The target was an antibiotic biosynthesis monooxygenase from Pseudomonadota.

Target sequence: MLHIAPQEIAMIVTVFRSRLKADAHADYFDLAPQMSALAQTMPGYISHKVFRAEDGERVIIVEFEDEAGQREWSLNVLHVSAKKQGRANFYAEYNVKVCQVLRESRFKADDS

Starting nanobody, numbered sequentially rather than by an antibody scheme: EVQLVESGGGLVQAGGSLRLSCVASGIWSDLYEMAWYRQPPGNERDWVATIDGEKTYYADSVKGRFTVSRDNAKNTLYLQMNSLEPEDTATYYCWDSDDFIWGQGTLVTVSS

Predicted starting complex, target first:
């Protein structure tokens, strides 16, 4: 379904690509459910999902109903505090893109 | 939607063994990242072990004693717990980190 809302509200997709430091997996796993729970409480949260490349790269896609929800997530004190405490120190690298969805097409087969 | 149901908890003497199971509905791939966490009485939930495709990771407190594994044909995650100690007493939770879903938990009590 292609839909353009009259109020120009557009779904926002955050694409977070990252790699963990070689010795940081335990720290990452310890915090991951808490960060996931935080994201799920933000207004307009739709979903997020982790994908893993064979070479170890992680891609997290987080969807919000609009930019306001994504901005609220970005400003959340717990989210900011985790970054300020050097929780990114379990990352060897990362890249974040915040994207507006211009068009969407969906298909789901009926064998679930 | 995805649902997780743990089983296999119970009362066991120190030094004993238990195997926990977590049956997942809707999981079709052995590439899913799944994990075990535990919540000791009166404490916060702690990470125990993660399986991510073929790789496994363990908290320091359980290395050498616990083994996480998966049977994709049965959509089941296992935690083999050997050499149990009283400090292993906790409710054990299964976690689907791809879909961000917790199981209901299964209680393990280790008596001295």
């Amino acid at each position: 379904m292609l839909h353009i809302a009259p109020q120009e509200i557009a779904m926002i997709v955050t694409v977070f690509r990252s790699r963990l430091k070689a010795d940081a997996h335990a720290d990452y796993f310890d915090l991951a459910p808490q960060m996931s729970a935080l994201a799920q409480t933000m207004p307009g949260y739709i979903s997020h999902k982790v994908f893993r490349a064979e070479d170890g790269e992680r891609v997290i896609i987080v969807e919000f109903e609009d930019e306001a929800g994504q901005r609220e997530w970005s400003l959340n004190v717990l989210h900011v505090s985790a970054k300020k405490q050097g929780r990114a120190n379990f990352y060897a690298e990362y890249n974040v893109k915040v994207c507006q969805v211009l068009r969407e097409s969906r298909f789901k087969a009926d064998d679930s | 939607e995805v649902q997780l149901v743990e089983s296999g908890g119970g009362l066991v003497q120190a030094g004993g063994s238990l195997r926990l199971s977590c049956v997942a509905s809707g999981i079709w791939s052995d590439l899913y990242e799944m994990a075990w966490y535990r919540q000791p009485p009166g404490n916060e939930r702690d990470w125990v072990a993660t399986i991510d495709g073929e790789k496994t990771y363990y908290a320091d407190s359980v290395k050498g004693r616990f083994t996480v594994s998966r049977d994709n044909a049965k959509n089941t995650l296992y935690l083999q717990m050997n050499s149990l100690e009283p400090e292993d007493t906790a409710t054990y939770y299964c976690w689907d980190s791809d879909d961000f879903i917790w199981g209901q938990g299964t209680l393990v009590t280790v008596s001295s």

Every structure and binding outcome here came from computation, and none was measured in an experiment.

In our computational screen, a mutant with aspartate in place of the binder's Glu33, serine in place of Asp52 and tryptophan in place of Ser97 was predicted to bind far more weakly than the starting design. It had no reliable pose. Originally, Glu33 in CDR1 formed a salt bridge with the target's Arg58, and Asp52 in CDR2 paired with both Arg52 and Arg58. Shortening one acid and removing the other may have undone this pairing, though the bulky tryptophan in CDR3 could also have been responsible.

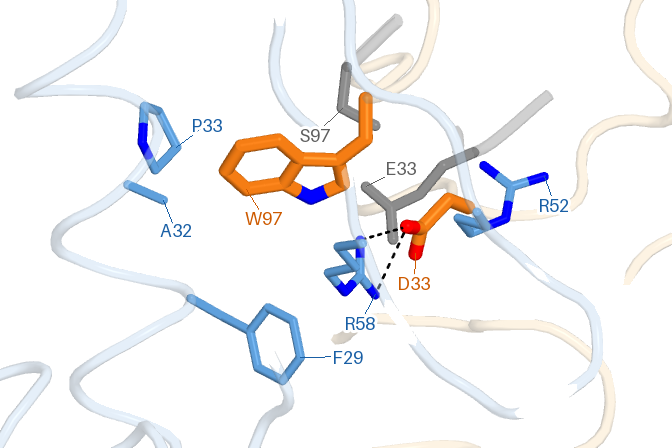
Aspartate for Glu33 and tryptophan for Ser97 near the target's Phe29, Arg52 and Arg58, with old side chains gray, new ones orange and target residues blue. Only one of the repeated predictions is pictured each time, with dashes for its possible hydrogen bonds; a bond that most other predictions lack is treated as absent in the text.

Asparagine in place of Asp98, in CDR3, improved predicted affinity. The aspartate had formed a salt bridge with the target's Arg52. The asparagine instead hydrogen-bonded to the backbone of the target's Val50, through both its own backbone and its side chain. An amide can donate a hydrogen bond where a carboxylate cannot, which probably suited this target strand. This mutant became the incumbent.

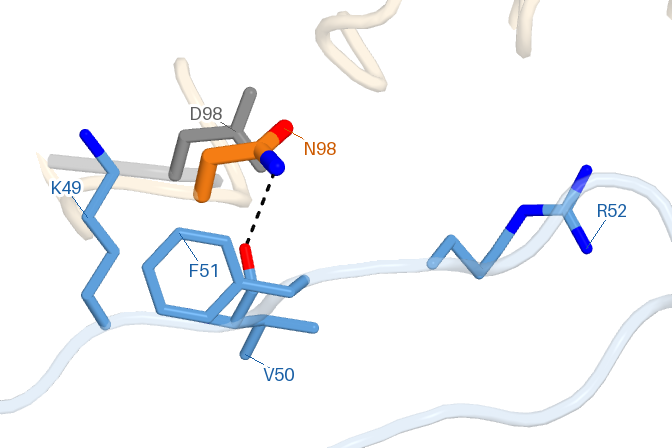
Asparagine for Asp98 beside the target's Lys49, Val50, Phe51 and Arg52.

The mutant with glutamates in place of Asp30 and Asp52, and proline in place of Phe100, was a weaker predicted binder than the incumbent. Glu30 gained a salt bridge to the target's Lys49, and Glu52 reached Arg58 as well as Arg52. But where Phe100 in CDR3 had lain against the target's Ser36, His48, Lys49 and Val50, proline touched only His48. The lost packing may have outweighed the new charge pairs.

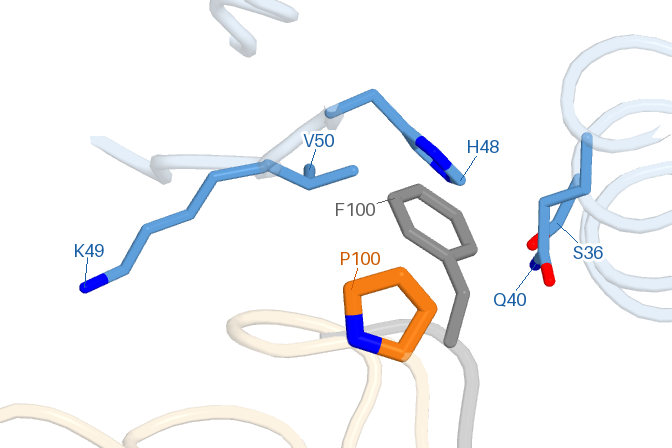
Proline for Phe100 near the target's Ser36, Gln40, His48, Lys49 and Val50.

When we introduced glutamate in place of Asp52, aspartate in place of Ser97 and leucine in place of Phe100, we saw much looser predicted binding. No dependable pose emerged. Ser97 had only grazed the target's Val50, and a charge beside that greasy side chain may have been costly, but the mutations could not be judged separately.

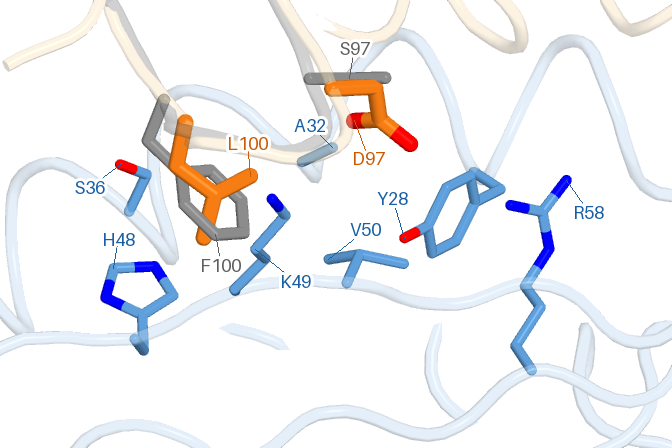
Leucine for Phe100 and aspartate for Ser97 near the target's Tyr28, Ala32, His48 and Val50.

The model suggested that threonine in place of Glu33, aspartate in place of Asn98 and proline in place of Phe100 left affinity lower than before. Thr33 traded the salt bridge with the target's Arg58 for packing on Phe29, and the binder's Tyr32 met Arg52. Asp98 kept the backbone pairing with Val50 but lost the side-chain hydrogen bond, while proline again reached only His48. Any of these losses could have mattered.

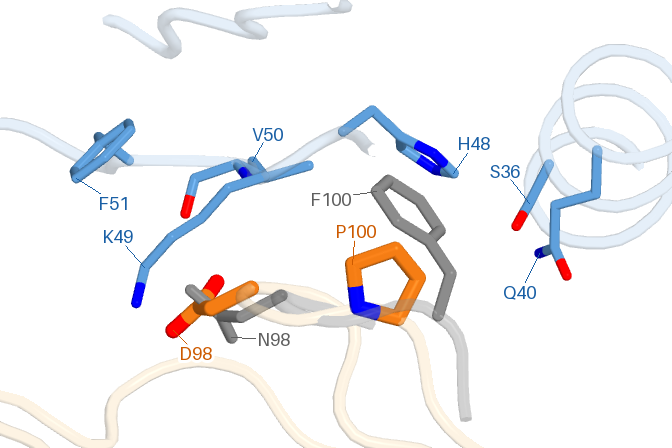
Proline for Phe100 and aspartate for Asn98 near the target's His48, Lys49, Val50 and Phe51.

Phenylalanine in place of Ser97 had the consequence of roughly preserving predicted binding. Where serine had brushed the target's Val50, the ring settled against Phe29 and Ala32 on a target helix. There was evidently room for a large hydrophobic group, but filling it brought no clear gain, and the incumbent stayed.

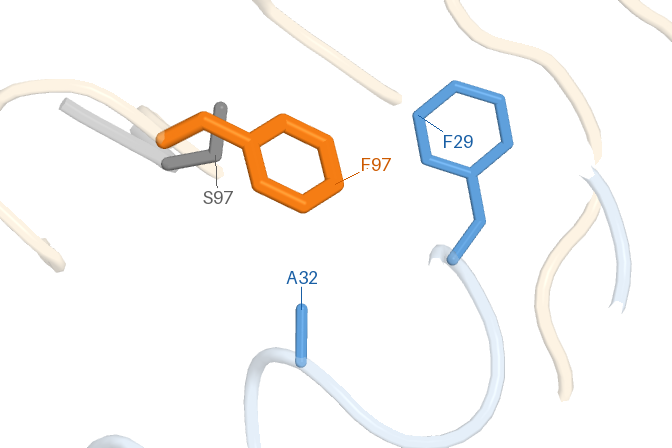
Phenylalanine for Ser97 beside the target's Phe29 and Ala32.

Threonine in place of Lys55, phenylalanine in place of Ser97 and proline in place of Phe100 were together predicted to strengthen binding. Phe97 now reached the target's Tyr28 as well as Phe29 and Ala32, while Pro100 kept only His48. Position 55, in CDR2, made no lasting contact before or after. Proline may have helped the loop seat the new ring, or losing the lysine may have suited a positively charged site, but neither effect was isolated. All three mutations were carried forward.

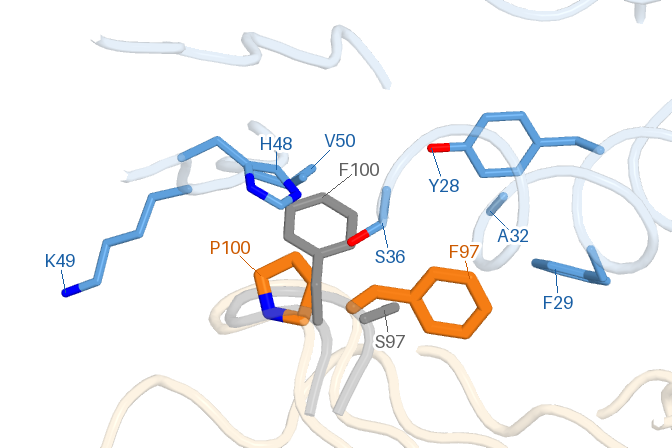
Proline for Phe100 and phenylalanine for Ser97 near the target's Tyr28, Phe29, Ala32 and His48.

Phenylalanine in place of Glu33, serine in place of Asp52 and asparagine in place of Tyr57 sharply weakened predicted affinity. The complex could not be modelled with confidence. These mutations removed the acids that paired with the target's Arg58 and Arg52, along with a CDR2 ring that rested on His25 and Phe29. As in the first mutant, disturbing both acids coincided with losing the pose.

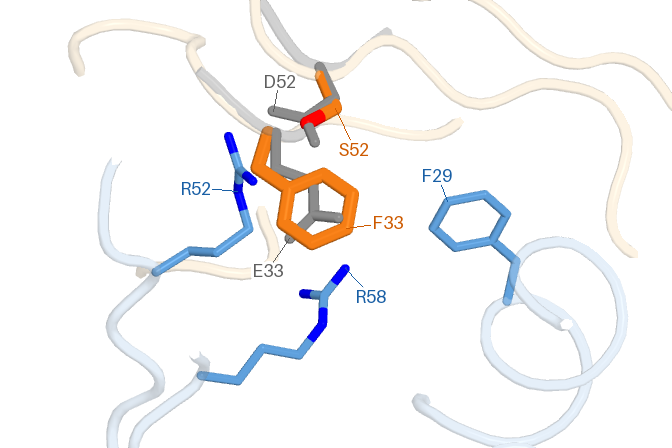
Phenylalanine for Glu33 and serine for Asp52, laid onto the earlier design's pose, near the target's Phe29, Arg52 and Arg58.

The mutant with only leucine in place of Tyr57 was a weaker binder than the incumbent in the model. Leucine still packed against the target's Phe29 but no longer met His25. That suggested reach mattered here, and that being hydrophobic was not enough.

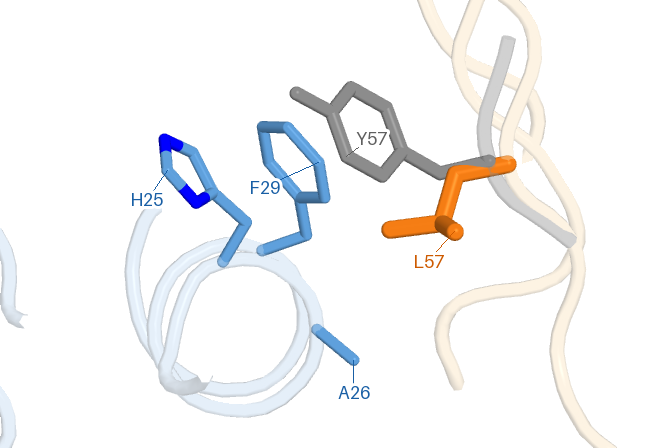
Leucine for Tyr57 near the target's His25, Ala26 and Phe29.

With threonine in place of Glu33, leucine in place of Met34 and glutamate in place of Asp52, we saw tighter predicted binding. Thr33 gave up the salt bridge to the target's Arg58 and hydrogen-bonded to Arg52. The longer Glu52 paired with both arginines and also leaned on Phe29, apparently taking over the job of Glu33. Position 34 stayed out of steady contact. Elsewhere, the binder's Asp30 gained a backbone hydrogen bond to Arg52, and Asn98 packed against Val50. Thr33 and Glu52 had each appeared in losing mutants, so their company seemed to matter. This trio joined the incumbent.

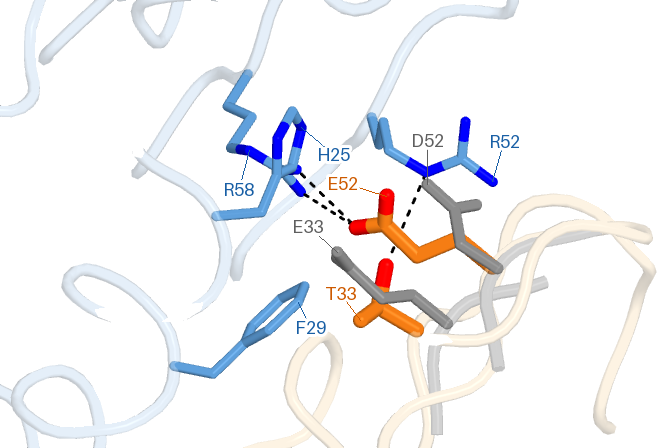
Glutamate for Asp52 and threonine for Glu33 near the target's His25, Phe29, Arg52 and Arg58.

The model suggested that arginine in place of Thr50, alanine in place of Glu52 and phenylalanine in place of Asn98 left affinity far lower than before. It found no convincing pose. Alanine could not pair with the target's arginines, and phenylalanine had no side-chain hydrogen bond to offer Val50. The binder's Thr50, which had packed on the target's Phe29, became a long positive residue near an already positive patch. Each was a plausible cause.

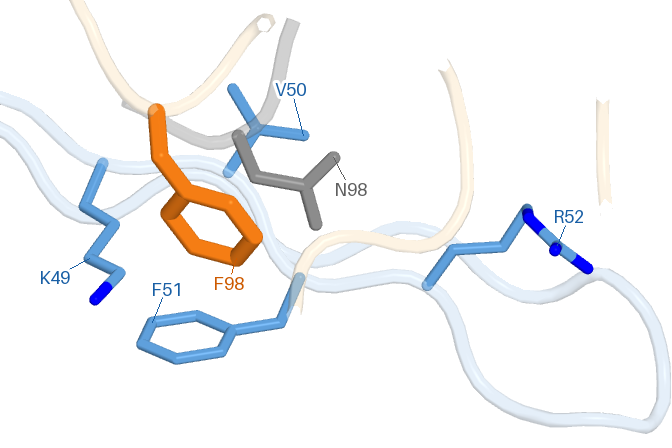
Phenylalanine for Asn98, laid onto the earlier design's pose, beside the target's Lys49, Val50, Phe51 and Arg52.

Aspartate in place of Tyr57 resulted in weakened predicted binding. Like leucine, it kept contact with the target's Phe29 and lost His25. Two chemically different side chains had now fared alike, which strengthened the case that reaching His25 was useful.

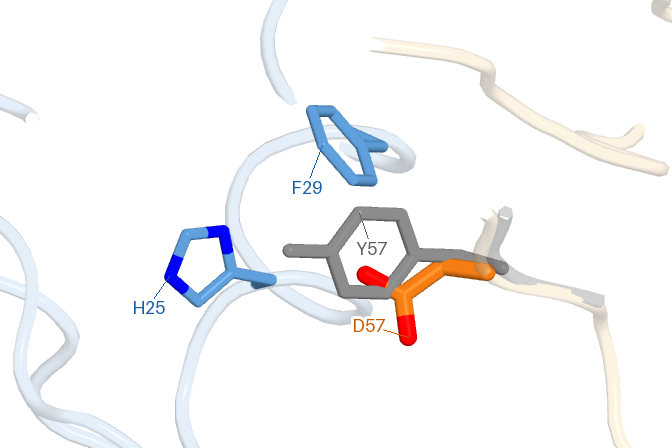
Aspartate for Tyr57 near the target's His25 and Phe29.

In our screen, glutamate in place of Tyr57, methionine in place of Phe97 and aspartate in place of Pro100 were predicted to strengthen binding. Glu57 held on to the target's His25 while releasing Phe29. Met97 kept Tyr28 and exchanged Phe29 and Ala32 for Val50. Asp100 still packed on His48 and added hydrogen bonds to Ser36, Gln40 and His48, a polar cluster that proline's side chain could not bond with. Around them, the binder's Thr33 took up packing on Phe29 as Glu52 left it, and Trp95 shifted from Ser36 to Ala32. The new hydrogen bonds were an appealing explanation, though untested alone. This mutant became the incumbent.

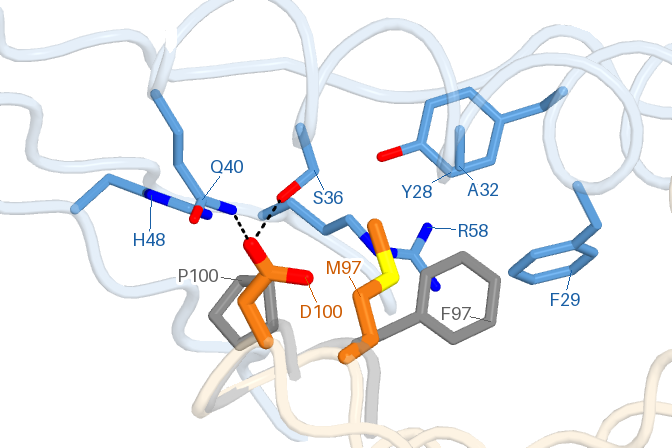
Methionine for Phe97 and aspartate for Pro100 near the target's Tyr28, Phe29, Ser36, Gln40 and His48.

Tyrosine in place of Thr33 greatly weakened predicted affinity. Instead of resting on the target's Phe29, the ring packed on Val50 and Phe51 and hydrogen-bonded to the backbone of Arg52, and the whole pose shifted. The binder's Trp47 picked up His25 and Thr55 picked up Arg52, but Met97 lost Tyr28 and Val50, and Leu31 lost Glu54. The ring was probably too large for the original fit, and its new contacts did not compensate.

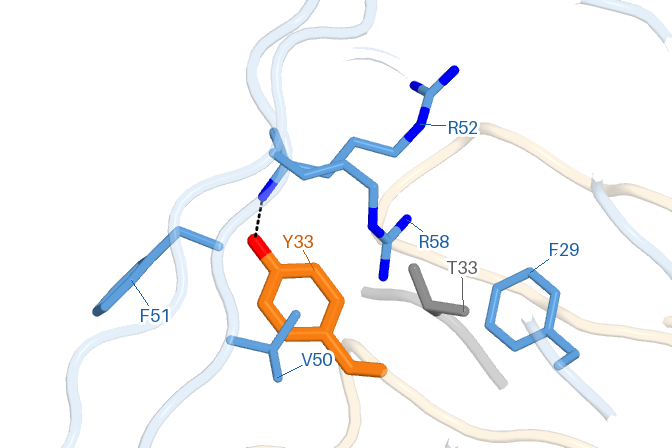
Tyrosine for Thr33 near the target's Phe29, Val50, Phe51, Arg52 and Arg58.

The mutant with serine in place of Gly53, arginine in place of Asn98 and glutamate in place of Asp100 was a far weaker predicted binder than the incumbent. Position 53 only skimmed the target's Arg52 either way. Arg98 spread over Lys49, Val50 and Phe51 and kept the backbone pairing, but lost the side-chain hydrogen bond to Val50. Glu100 still bonded to Ser36 and His48 but missed Gln40. Although the binder's Glu52 and Met97 regained Phe29, the lost bonds and a positive charge beside Lys49 may have counted for more.

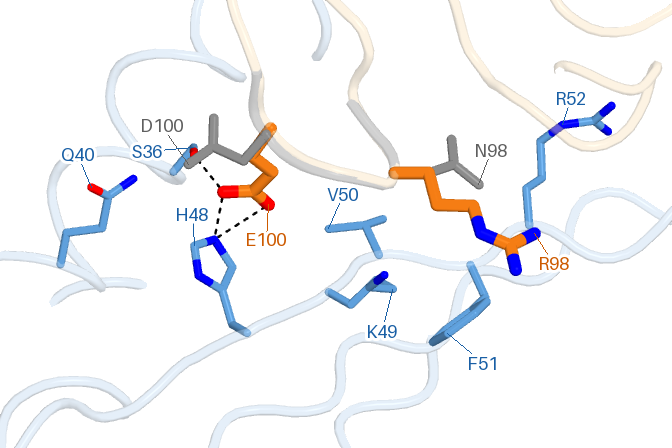
Glutamate for Asp100 and arginine for Asn98 near the target's Ser36, Gln40, His48, Lys49 and Val50.

Introducing isoleucine in place of Asp30, serine in place of Thr33 and aspartate in place of Asn98 gave much looser predicted binding. Position 30 lost its backbone hydrogen bond to the target's Arg52, serine let go of Phe29, and Asp98 kept only the backbone pairing with Val50. The binder's Glu57 and Met97 moved onto Phe29 and Trp95 onto Ser36, while Met97 lost Tyr28 and Val50 and Leu31 lost Glu54. The drop fitted the earlier preference for asparagine at 98, though the blame could have been shared.

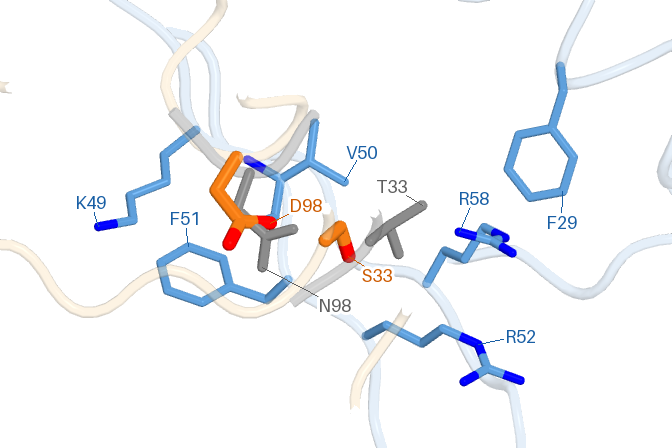
Aspartate for Asn98 and serine for Thr33 near the target's Phe29, Val50, Arg52 and Arg58.

The best design overall was therefore the mutant that brought in Glu57, Met97 and Asp100, on top of Thr33, Leu34, Glu52, Thr55 and Asn98. It had a confidently modelled interface and was predicted to bind far better than the start.

Final sequence: EVQLVESGGGLVQAGGSLRLSCVASGIWSDLYTLAWYRQPPGNERDWVATIEGETTEYADSVKGRFTVSRDNAKNTLYLQMNSLEPEDTATYYCWDMNDDIWGQGTLVTVSS

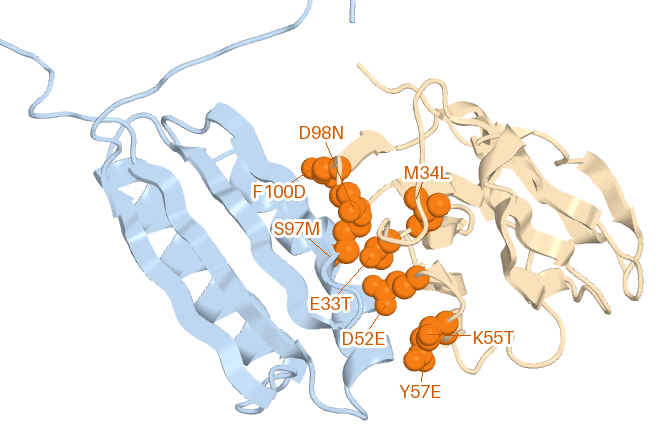
The whole final complex, with the target pale blue, the binder pale orange and the side chains that differ from the start as orange spheres.

Against this target, the predictions favored a binder that covered a helix with hydrophobic packing and met the neighboring strands with well-placed polar groups. On the helix, the binder's unchanged Tyr37, Trp47, Thr50, Trp95 and Trp102 lay over the target's Ala26, Phe29, Ala32 and Pro33. They were joined by a compact threonine at 33, a hydrophobic methionine at 97 against Tyr28 and Val50, and a side chain at 57 long enough to reach His25. On the polar side, the favored design had glutamate at 52 for the target's Arg52 and Arg58, the original Asp99 for Lys49, and aspartate at 100 for Ser36, Gln40 and His48. Asparagine at 98, bonding to the backbone of Val50, was the only mutation that brought a predicted gain on its own.

The predictions disfavored tyrosine at binder position 33 and the shorter leucine or aspartate at 57. With less certainty, since the mutations came in groups, they also argued against removing the acid at 52, putting a charge at 97, or adding arginines opposite the target's own positive residues.